Designing a nanobody against a Frigidibacter DUF2087 protein

The target is a DUF2087 domain-containing protein from Frigidibacter: MLDKTITNALLALRAQIIRENLDGLEHVNALLIQRGIDPAAQHVRRKIPVDSCKQREVKMIVLEALRGGAKRPAEIGAHFIACKPEVAPDRAMLRVYRAIYKMRDGGAVVKDGGAWRLAQ

The starting nanobody, numbered sequentially along its chain, is: QVQLVESGGGSVQAGGSLRLSCAASGNTSSIYYVGWFRQAPGKEREGVAALNTRNRKPYYADSVKGRFTVSLDNAKNTVYLQMNSLKPEDTALYYCAATNIGGVDDPEEVDIYQYWGQGTQVTVSA

Backbone model:
């Protein structure tokens, strides 16, 4: 019981360090390894750093969303919201559509049925 | 910055006609499309018609083609939806909406619209 509590606290601390880009990740990983936990097997979403997705222009967010293939506008919107969670969904979709059509006119994206993909 | 007010809703028997009006005020020169949307109870809001205000090109959902006509009176900053041959399934709350996003493929897409009216009820009895 206590040993599982300590392990869970280390995993929570590790997740916070990664999400907030704090110091100490190497030390927490070492403690997890000592307890038989593989830190590389843990999935943690990183918080947006100062020069990250949160600070990026909508165009770059759309390009990142399309890196893995064609996406529907709602999927691109979900990616935008992950980067800028304070933006209401209807406002997020407006920004996404404005960017997509501007990028289409500039040749960066093309429509592929009900989805959008990178032109190259 | 743009306010939209719908009017002209009401009750009518099947086969009848109604004309909805959408009066726009504020910074109306920035508007590229005006759209008409409707929402029946328990259903999602759907696009009915849209008008490109720059070239007057209309767009219609398949379910209303040939029955509904959208038009613009620039002098009154008012967009109309003439609804003919009404059916009970046309019963819904009708919304006017506007956007400054231009050059879109599907101007009936609800997610491109940034300004919305409060809605006007249309009821069509059998």
């Amino acid at each position: 019981m206590l040993d599982k509590t300590i392990t869970n606290a280390l995993l929570a601390l590790r997740a916070q360090i990664i999400r907030e880009n704090l110091d100490g990740l190497e030390h927490v990983n070492a403690l997890l390894i000592q307890r038989g936990i593989d830190p590389a097997a843990q999935h943690v979403r990183r918080k947006i750093p100062v020069d990250s997705c949160k600070q990026r222009e909508v165009k770059m967010i759309v390009l990142e969303a399309l890196r893995g293939g064609a996406k529907r506008p709602a999927e691109i919107g979900a990616h935008f919201i992950a980067c800028k969670p304070e933006v209401a969904p209807d406002r997020a979709m407006l920004r996404v559509y404005r960017a997509i059509y501007k990028m289409r006119d500039g040749g960066a994206v093309v429509k592929d049925g009900g989805a959008w993909r990178l032109a190259q | 910055q743009v306010q939209l007010v719908e009017s002209g809703g009401g009750s009518v028997q099947a086969g009848g006609s109604l004309r909805l009006s959408c009066a726009a005020s504020g910074n109306t020169s920035s508007i590229y499309y005006v759209g008409w949307f409707r929402q029946a109870p328990g259903k999602e809001r759907e696009g009915v018609a849209a008008l490109n205000t720059r070239n007057r090109k209309p767009y219609y959902a398949d379910s209303v083609k040939g029955r509904f006509t959208v038009s613009l009176d620039n002098a009154k900053n008012t967009v109309y939806l003439q609804m003919n041959s009404l059916k009970p399934e046309d019963t819904a709350l009708y919304y006017c909406a506007a956007t400054n996003i231009g050059g879109v493929d599907d101007p009936e897409e609800v997610d491109i619209y940034q300004y919305w009216g409060q809605g006007t009820q249309v009821t069509v009895s059998a």

All structures and binding effects described here come from computation, not from measurement.

What does D105T do to the starting design? Predicted affinity decreases sharply. The binder's Asp105, in the CDR3 loop, forms salt bridges with the target's Arg104 and Lys111, rests against its Tyr101 and hydrogen-bonds to that tyrosine through the backbone. With threonine, the model cannot place the nanobody reliably. Losing a negative charge beside basic residues is a plausible cause, though the branched shape may also matter.

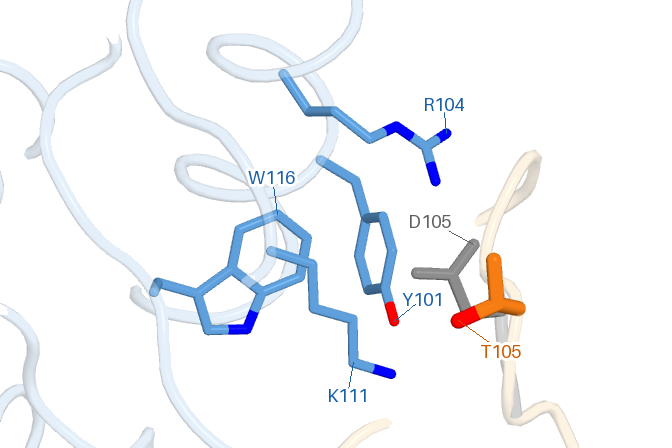
D105T laid onto the earlier design's pose, with the old side chain in gray, the new one in orange and the target's Tyr101, Arg104, Lys111 and Trp116 in blue. In every panel, a dashed line is a polar contact in that particular model; a bond that most other predictions lack is treated as absent in the text.

How does D111H, further along CDR3, fare? It ranks higher and becomes the current lead. Histidine lies against the target's Met93 and Tyr97, just as aspartate did. Nearby, the binder's Ile101 gains contact with the target's Tyr101, while the binder's Asp105 stops packing there. The contacts leave the reason open, but a largely neutral ring may suit methionine and tyrosine better than a carboxylate does.

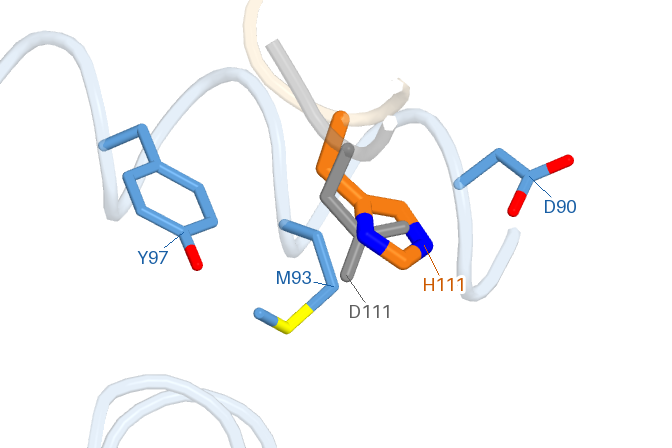
D111H with the target's Asp90, Met93 and Tyr97.

What happens with I101W/G103H/D105I? The calculation strongly disfavors it. In the current lead, the binder's Ile101 touches the target's Arg98 and Tyr101, and the backbone of the binder's Gly103 bonds to the target's Arg104. The variant enlarges both residues, removes the charge of the binder's Asp105 and yields no dependable binding geometry. The lost charge is a suspect again, but the mutations cannot be separated.

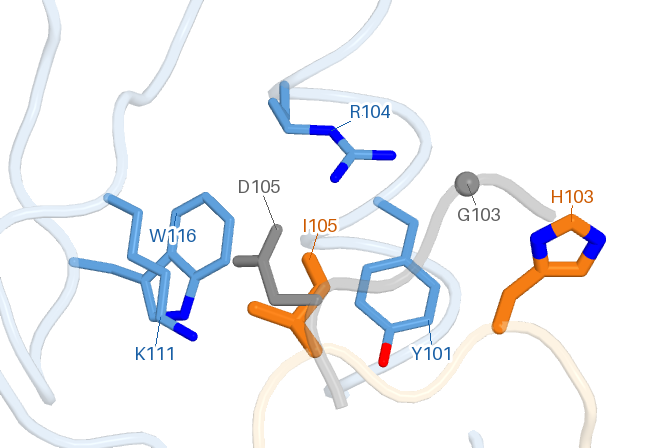
D105I and G103H with the target's Tyr101, Arg104, Lys111 and Trp116.

And N100D/G103S/V104P, in the same stretch of loop? Predicted affinity increases, making this the current lead. At binder position 100, a hydrogen bond to the target's Arg98 becomes a salt bridge. Ser103 keeps the backbone bond that glycine made, and Pro104 takes over valine's place against the target's Tyr101, perhaps stiffening the loop. The binder's Asp105 gives up its salt bridge to the target's Arg104 but gains packing and a side-chain hydrogen bond with the target's Tyr101. Any of these changes could contribute.

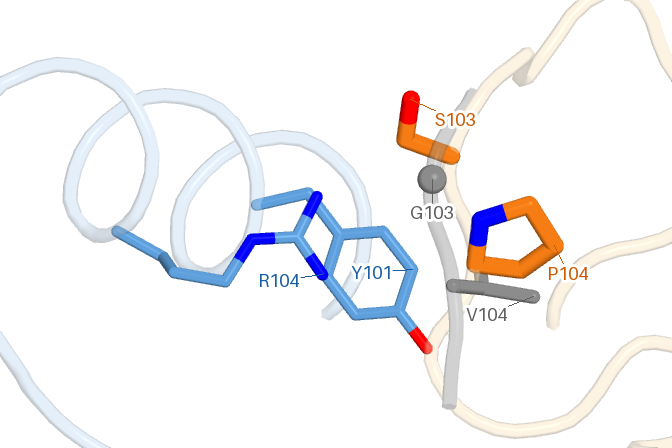
G103S and V104P with the target's Tyr101 and Arg104.

Where does D105Q/I112L/Y113W land? It ranks far lower. The binder's Asp105 now nestles among the target's Tyr101, Lys111 and Trp116, and the binder's Ile112 leans on the target's Tyr97. The binder's Tyr113 has no lasting contact. The variant's placement is too uncertain to read new contacts from, but glutamine is longer than aspartate and cannot form its salt bridge, which may account for part of the drop.

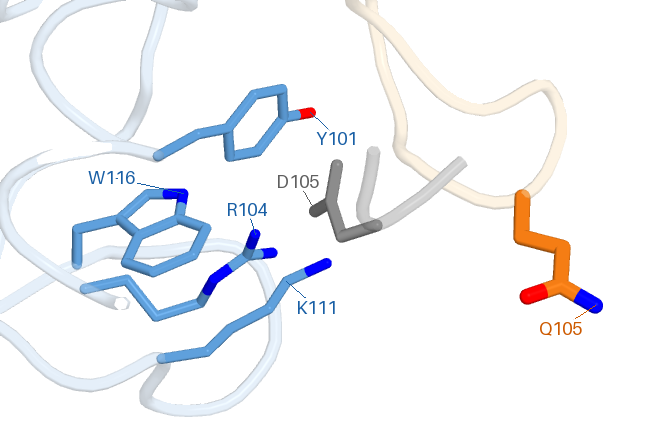
D105Q laid onto the earlier design's pose, with the target's Tyr101, Arg104, Lys111 and Trp116.

What about Y32N/G102K/Q114E, which reaches into CDR1 as well as CDR3? This variant is favored by the calculation and takes over as the current lead. Binder positions 32 and 102 make no consistent contact with the target before or after. At position 114, glutamine's hydrogen bond to the target's Arg98 gives way to a glutamate salt bridge, along with packing on the target's Leu94. A further acid beside that arginine is the most visible explanation, although indirect effects of the other mutations remain possible.

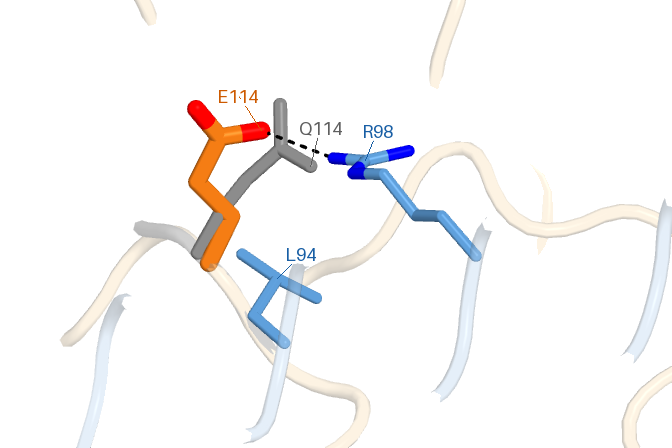
Q114E with the target's Leu94 and Arg98.

Does S103Y make a difference? Predicted affinity is essentially unchanged, so the current lead keeps serine. The binder's Tyr103 makes the same backbone hydrogen bond to the target's Arg104 that serine and glycine did. Because this bond uses the main chain, the position can apparently carry a much larger side chain with little gain or cost.

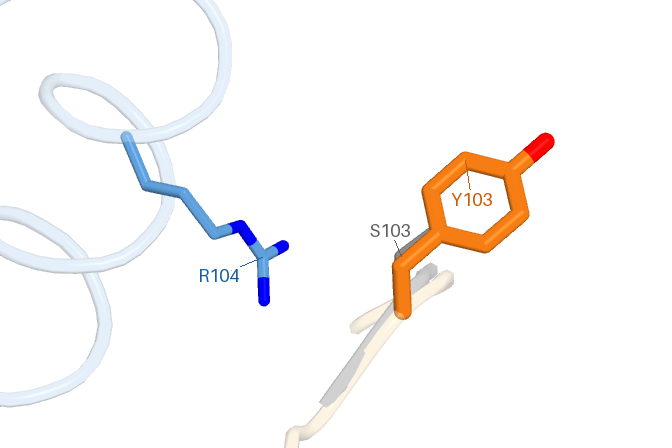
S103Y with the target's Arg104.

How does the calculation treat D105N/D106Q/I112G? It strongly disfavors the combination and finds no convincing bound arrangement. Asparagine keeps roughly the shape of the binder's Asp105 but not its charge. The binder's Asp106, which only grazes the target's Tyr101, is neutralized too, and glycine removes the Ile112 side chain that lay across the target's Tyr97 and Tyr101. Both charge and packing could be behind the result.

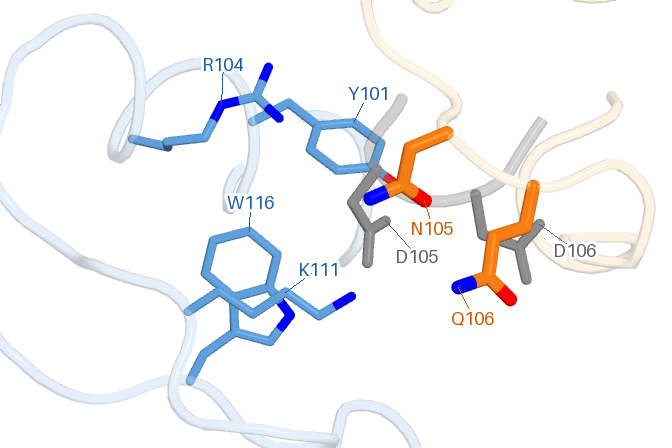
D105N and D106Q laid onto the earlier design's pose, with the target's Tyr101, Arg104, Lys111 and Trp116.

What comes of D100A/D105E/E109P? Predicted affinity decreases steeply, and the complex can no longer be modelled with confidence. Alanine cannot replace the salt bridge from the binder's Asp100 to the target's Arg98. Proline constrains the backbone where the binder's Glu109 rested on the target's Tyr97. Glutamate keeps the charge at binder position 105 and might be too long for the site, but this variant cannot show that on its own.

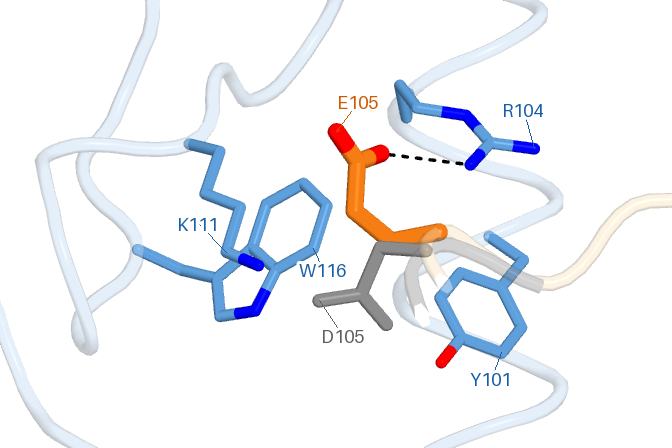
D105E with the target's Tyr101, Arg104, Lys111 and Trp116.

What if S103G/H111D/E114Q restores the starting residues at those positions? The variant ranks much lower. The binder's Gly103 and Asp111 keep the contacts of the residues they replace, while Gln114 offers the target's Arg98 a hydrogen bond instead of a salt bridge. The binder's Asp105 regains its salt bridge to the target's Arg104, but its side-chain hydrogen bond to the target's Tyr101 disappears, as does the binder's Ile112 packing on that ring. The result fits the earlier gains with His111 and Glu114 without apportioning the loss.

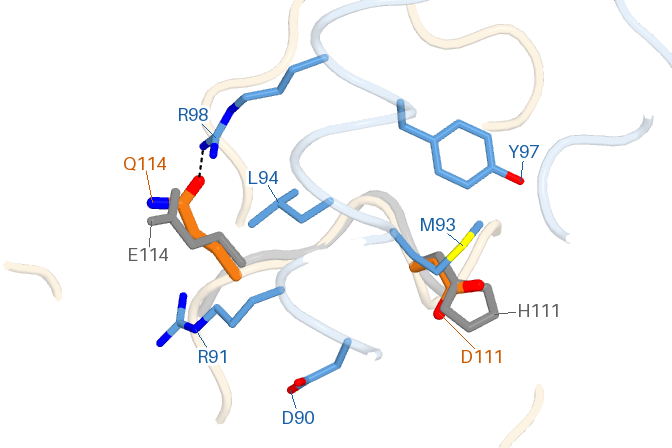
H111D and E114Q with the target's Met93, Leu94, Tyr97 and Arg98.

How does I101Y/P104E/D105I compare with the current lead? It is heavily disfavored by the calculation, despite forming new hydrogen bonds. The tyrosine keeps isoleucine's packing and bonds to the target's Asp105 and the backbone of the target's Lys102. The binder's Glu104 loses proline's contact with the target's Tyr101 and takes over the backbone bond to the target's Arg104 from Ser103. The binder's Ile105 still touches the target's Tyr101, but aspartate's hydrogen bonds and its contacts with the target's Lys111 and Trp116 are gone. The new polar contacts seem a poor exchange for the old ones.

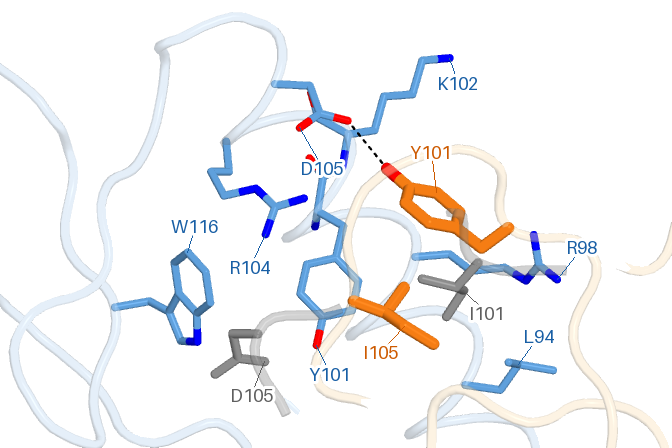
I101Y and D105I with the target's Arg98, Tyr101, Lys102, Arg104, Asp105 and Trp116.

What is the effect of S103G/P104F/D106N? Predicted affinity decreases substantially. The binder's Gly103 retains the backbone bond, its Phe104 packs where proline did, and its Asn106 makes no stable contact. The larger change is in the unmutated Asp105 of the binder, which loses its hydrogen bonds and packing with the target's Tyr101. This suggests that the neighbors of the aspartate help hold it in position, though which one matters here is unresolved.

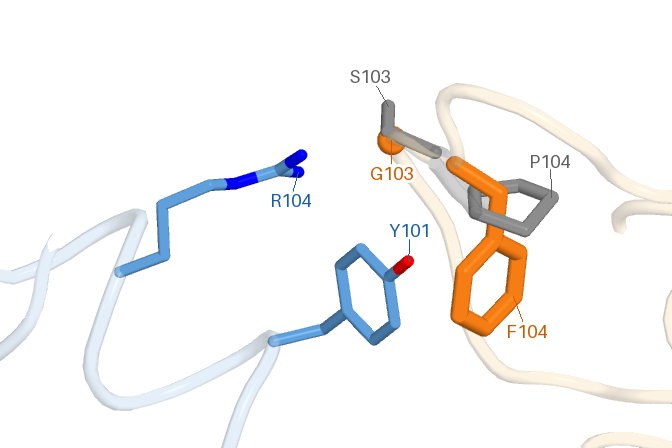
S103G and P104F with the target's Tyr101 and Arg104.

What does D100F do by itself? It ranks lower. The salt bridge from the binder's Asp100 to the target's Arg98 vanishes, and phenylalanine finds no lasting contact in return. The binder's Ile112 also slips off the target's Tyr101. Aromatic rings can stack against arginine, but this position appears better served by a small acid.

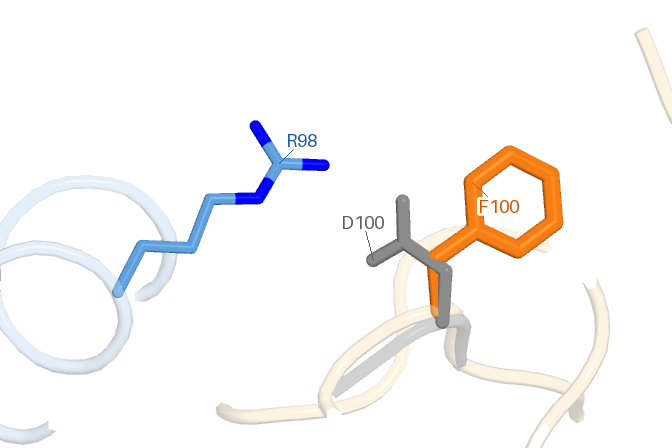
D100F with the target's Arg98.

And D106Y on its own? The calculation disfavors it by a wide margin. The binder's Asp106 had only a glancing contact, whereas tyrosine makes a hydrogen bond to the target's Lys111. However, the binder's Asp105 trades its side-chain hydrogen bond with the target's Tyr101 for a salt bridge to the target's Arg104, and the binder's Ile112 loses contact with that same Tyr101. The bulky ring may shift the loop, and removing an acid near a basic surface may add to the cost.

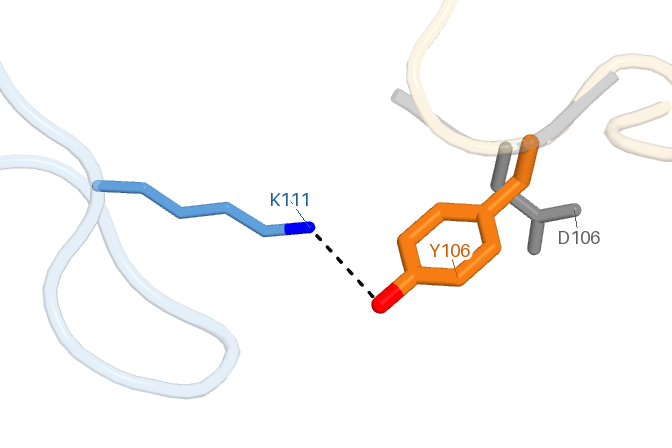
D106Y with the target's Lys111.

How does I101Y/S103N/E114T turn out? It ranks far below the current lead, with no trustworthy model of the complex. Threonine cannot make the salt bridge that joined the binder's Glu114 to the target's Arg98, and tyrosine adds bulk where the binder's Ile101 met the target's Arg98 and Tyr101. Binder position 103 tolerated a large substitution earlier, so the other mutations seem likelier causes.

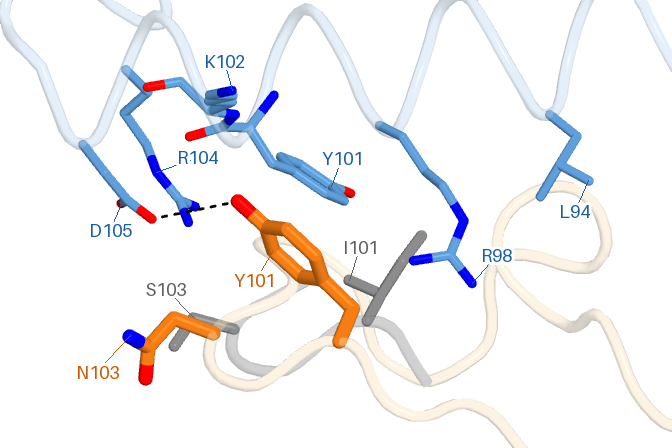
I101Y and S103N with the target's Leu94, Arg98, Tyr101, Lys102, Arg104 and Asp105.

What follows from I101L/P104Y/E109G? Predicted affinity decreases greatly, and the nanobody's position on the target becomes uncertain. All of these binder residues had packed against target tyrosines, Ile101 and Pro104 on Tyr101 and Glu109 on Tyr97. Changing the branching of the first, swapping the rigid proline for a large aromatic and removing the glutamate side chain could each loosen the fit.

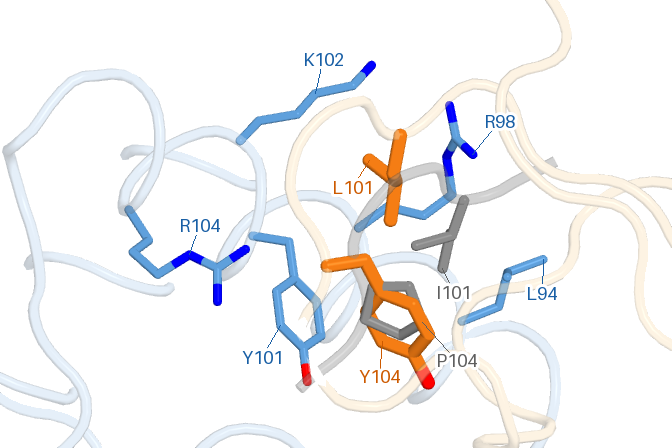
I101L and P104Y with the target's Leu94, Arg98, Tyr101, Lys102 and Arg104.

The best design overall carries Y32N/N100D/G102K/G103S/V104P/D111H/Q114E. It ranks far higher than the start, and its interface is predicted with confidence. Its sequence is: QVQLVESGGGSVQAGGSLRLSCAASGNTSSINYVGWFRQAPGKEREGVAALNTRNRKPYYADSVKGRFTVSLDNAKNTVYLQMNSLKPEDTALYYCAATDIKSPDDPEEVHIYEYWGQGTQVTVSA

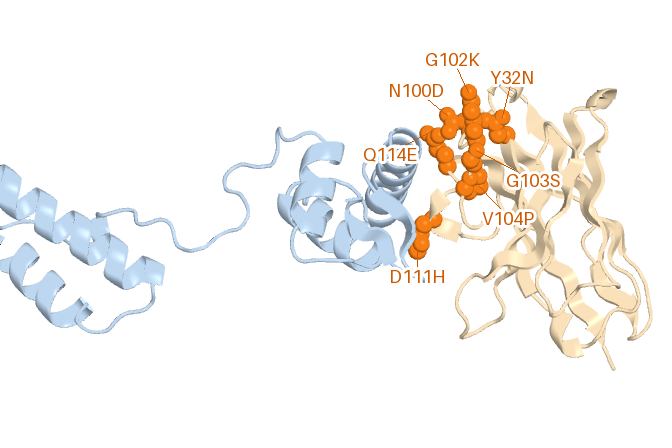
The final complex, with the target in pale blue, the binder in pale orange and the side chains that differ from the start as orange spheres.

For this target, the predictions favor a CDR3 that pairs acids with basic residues and packs closely along the helix bearing the target's Tyr97 and Tyr101. The binder's Asp105 appears central, bridging to the target's Lys111, hydrogen-bonding to its Tyr101 and touching its Trp116. Every variant that replaces it ranks far lower, although only threonine is tested alone. The binder's Asp100 and Glu114 supply negative charge to the target's Arg98.

Around these acids, the favored design has compact nonpolar side chains, Ile101, Pro104 and Ile112, against the target's Tyr101. The binder's Glu109, His111 and Ile112 cover the target's Tyr97, and histidine is preferred to aspartate at 111. Binder position 103 contributes through its backbone and accepts serine or tyrosine about equally.

The calculations argue against removing those acids and against bulky aromatics at binder positions 100 and 106. The same may hold at 101 and 104, where the evidence comes only from combined mutations. They also warn against adding a hydrogen bond at the edge of the interface if it disturbs how the binder's Asp105 meets the target's Tyr101.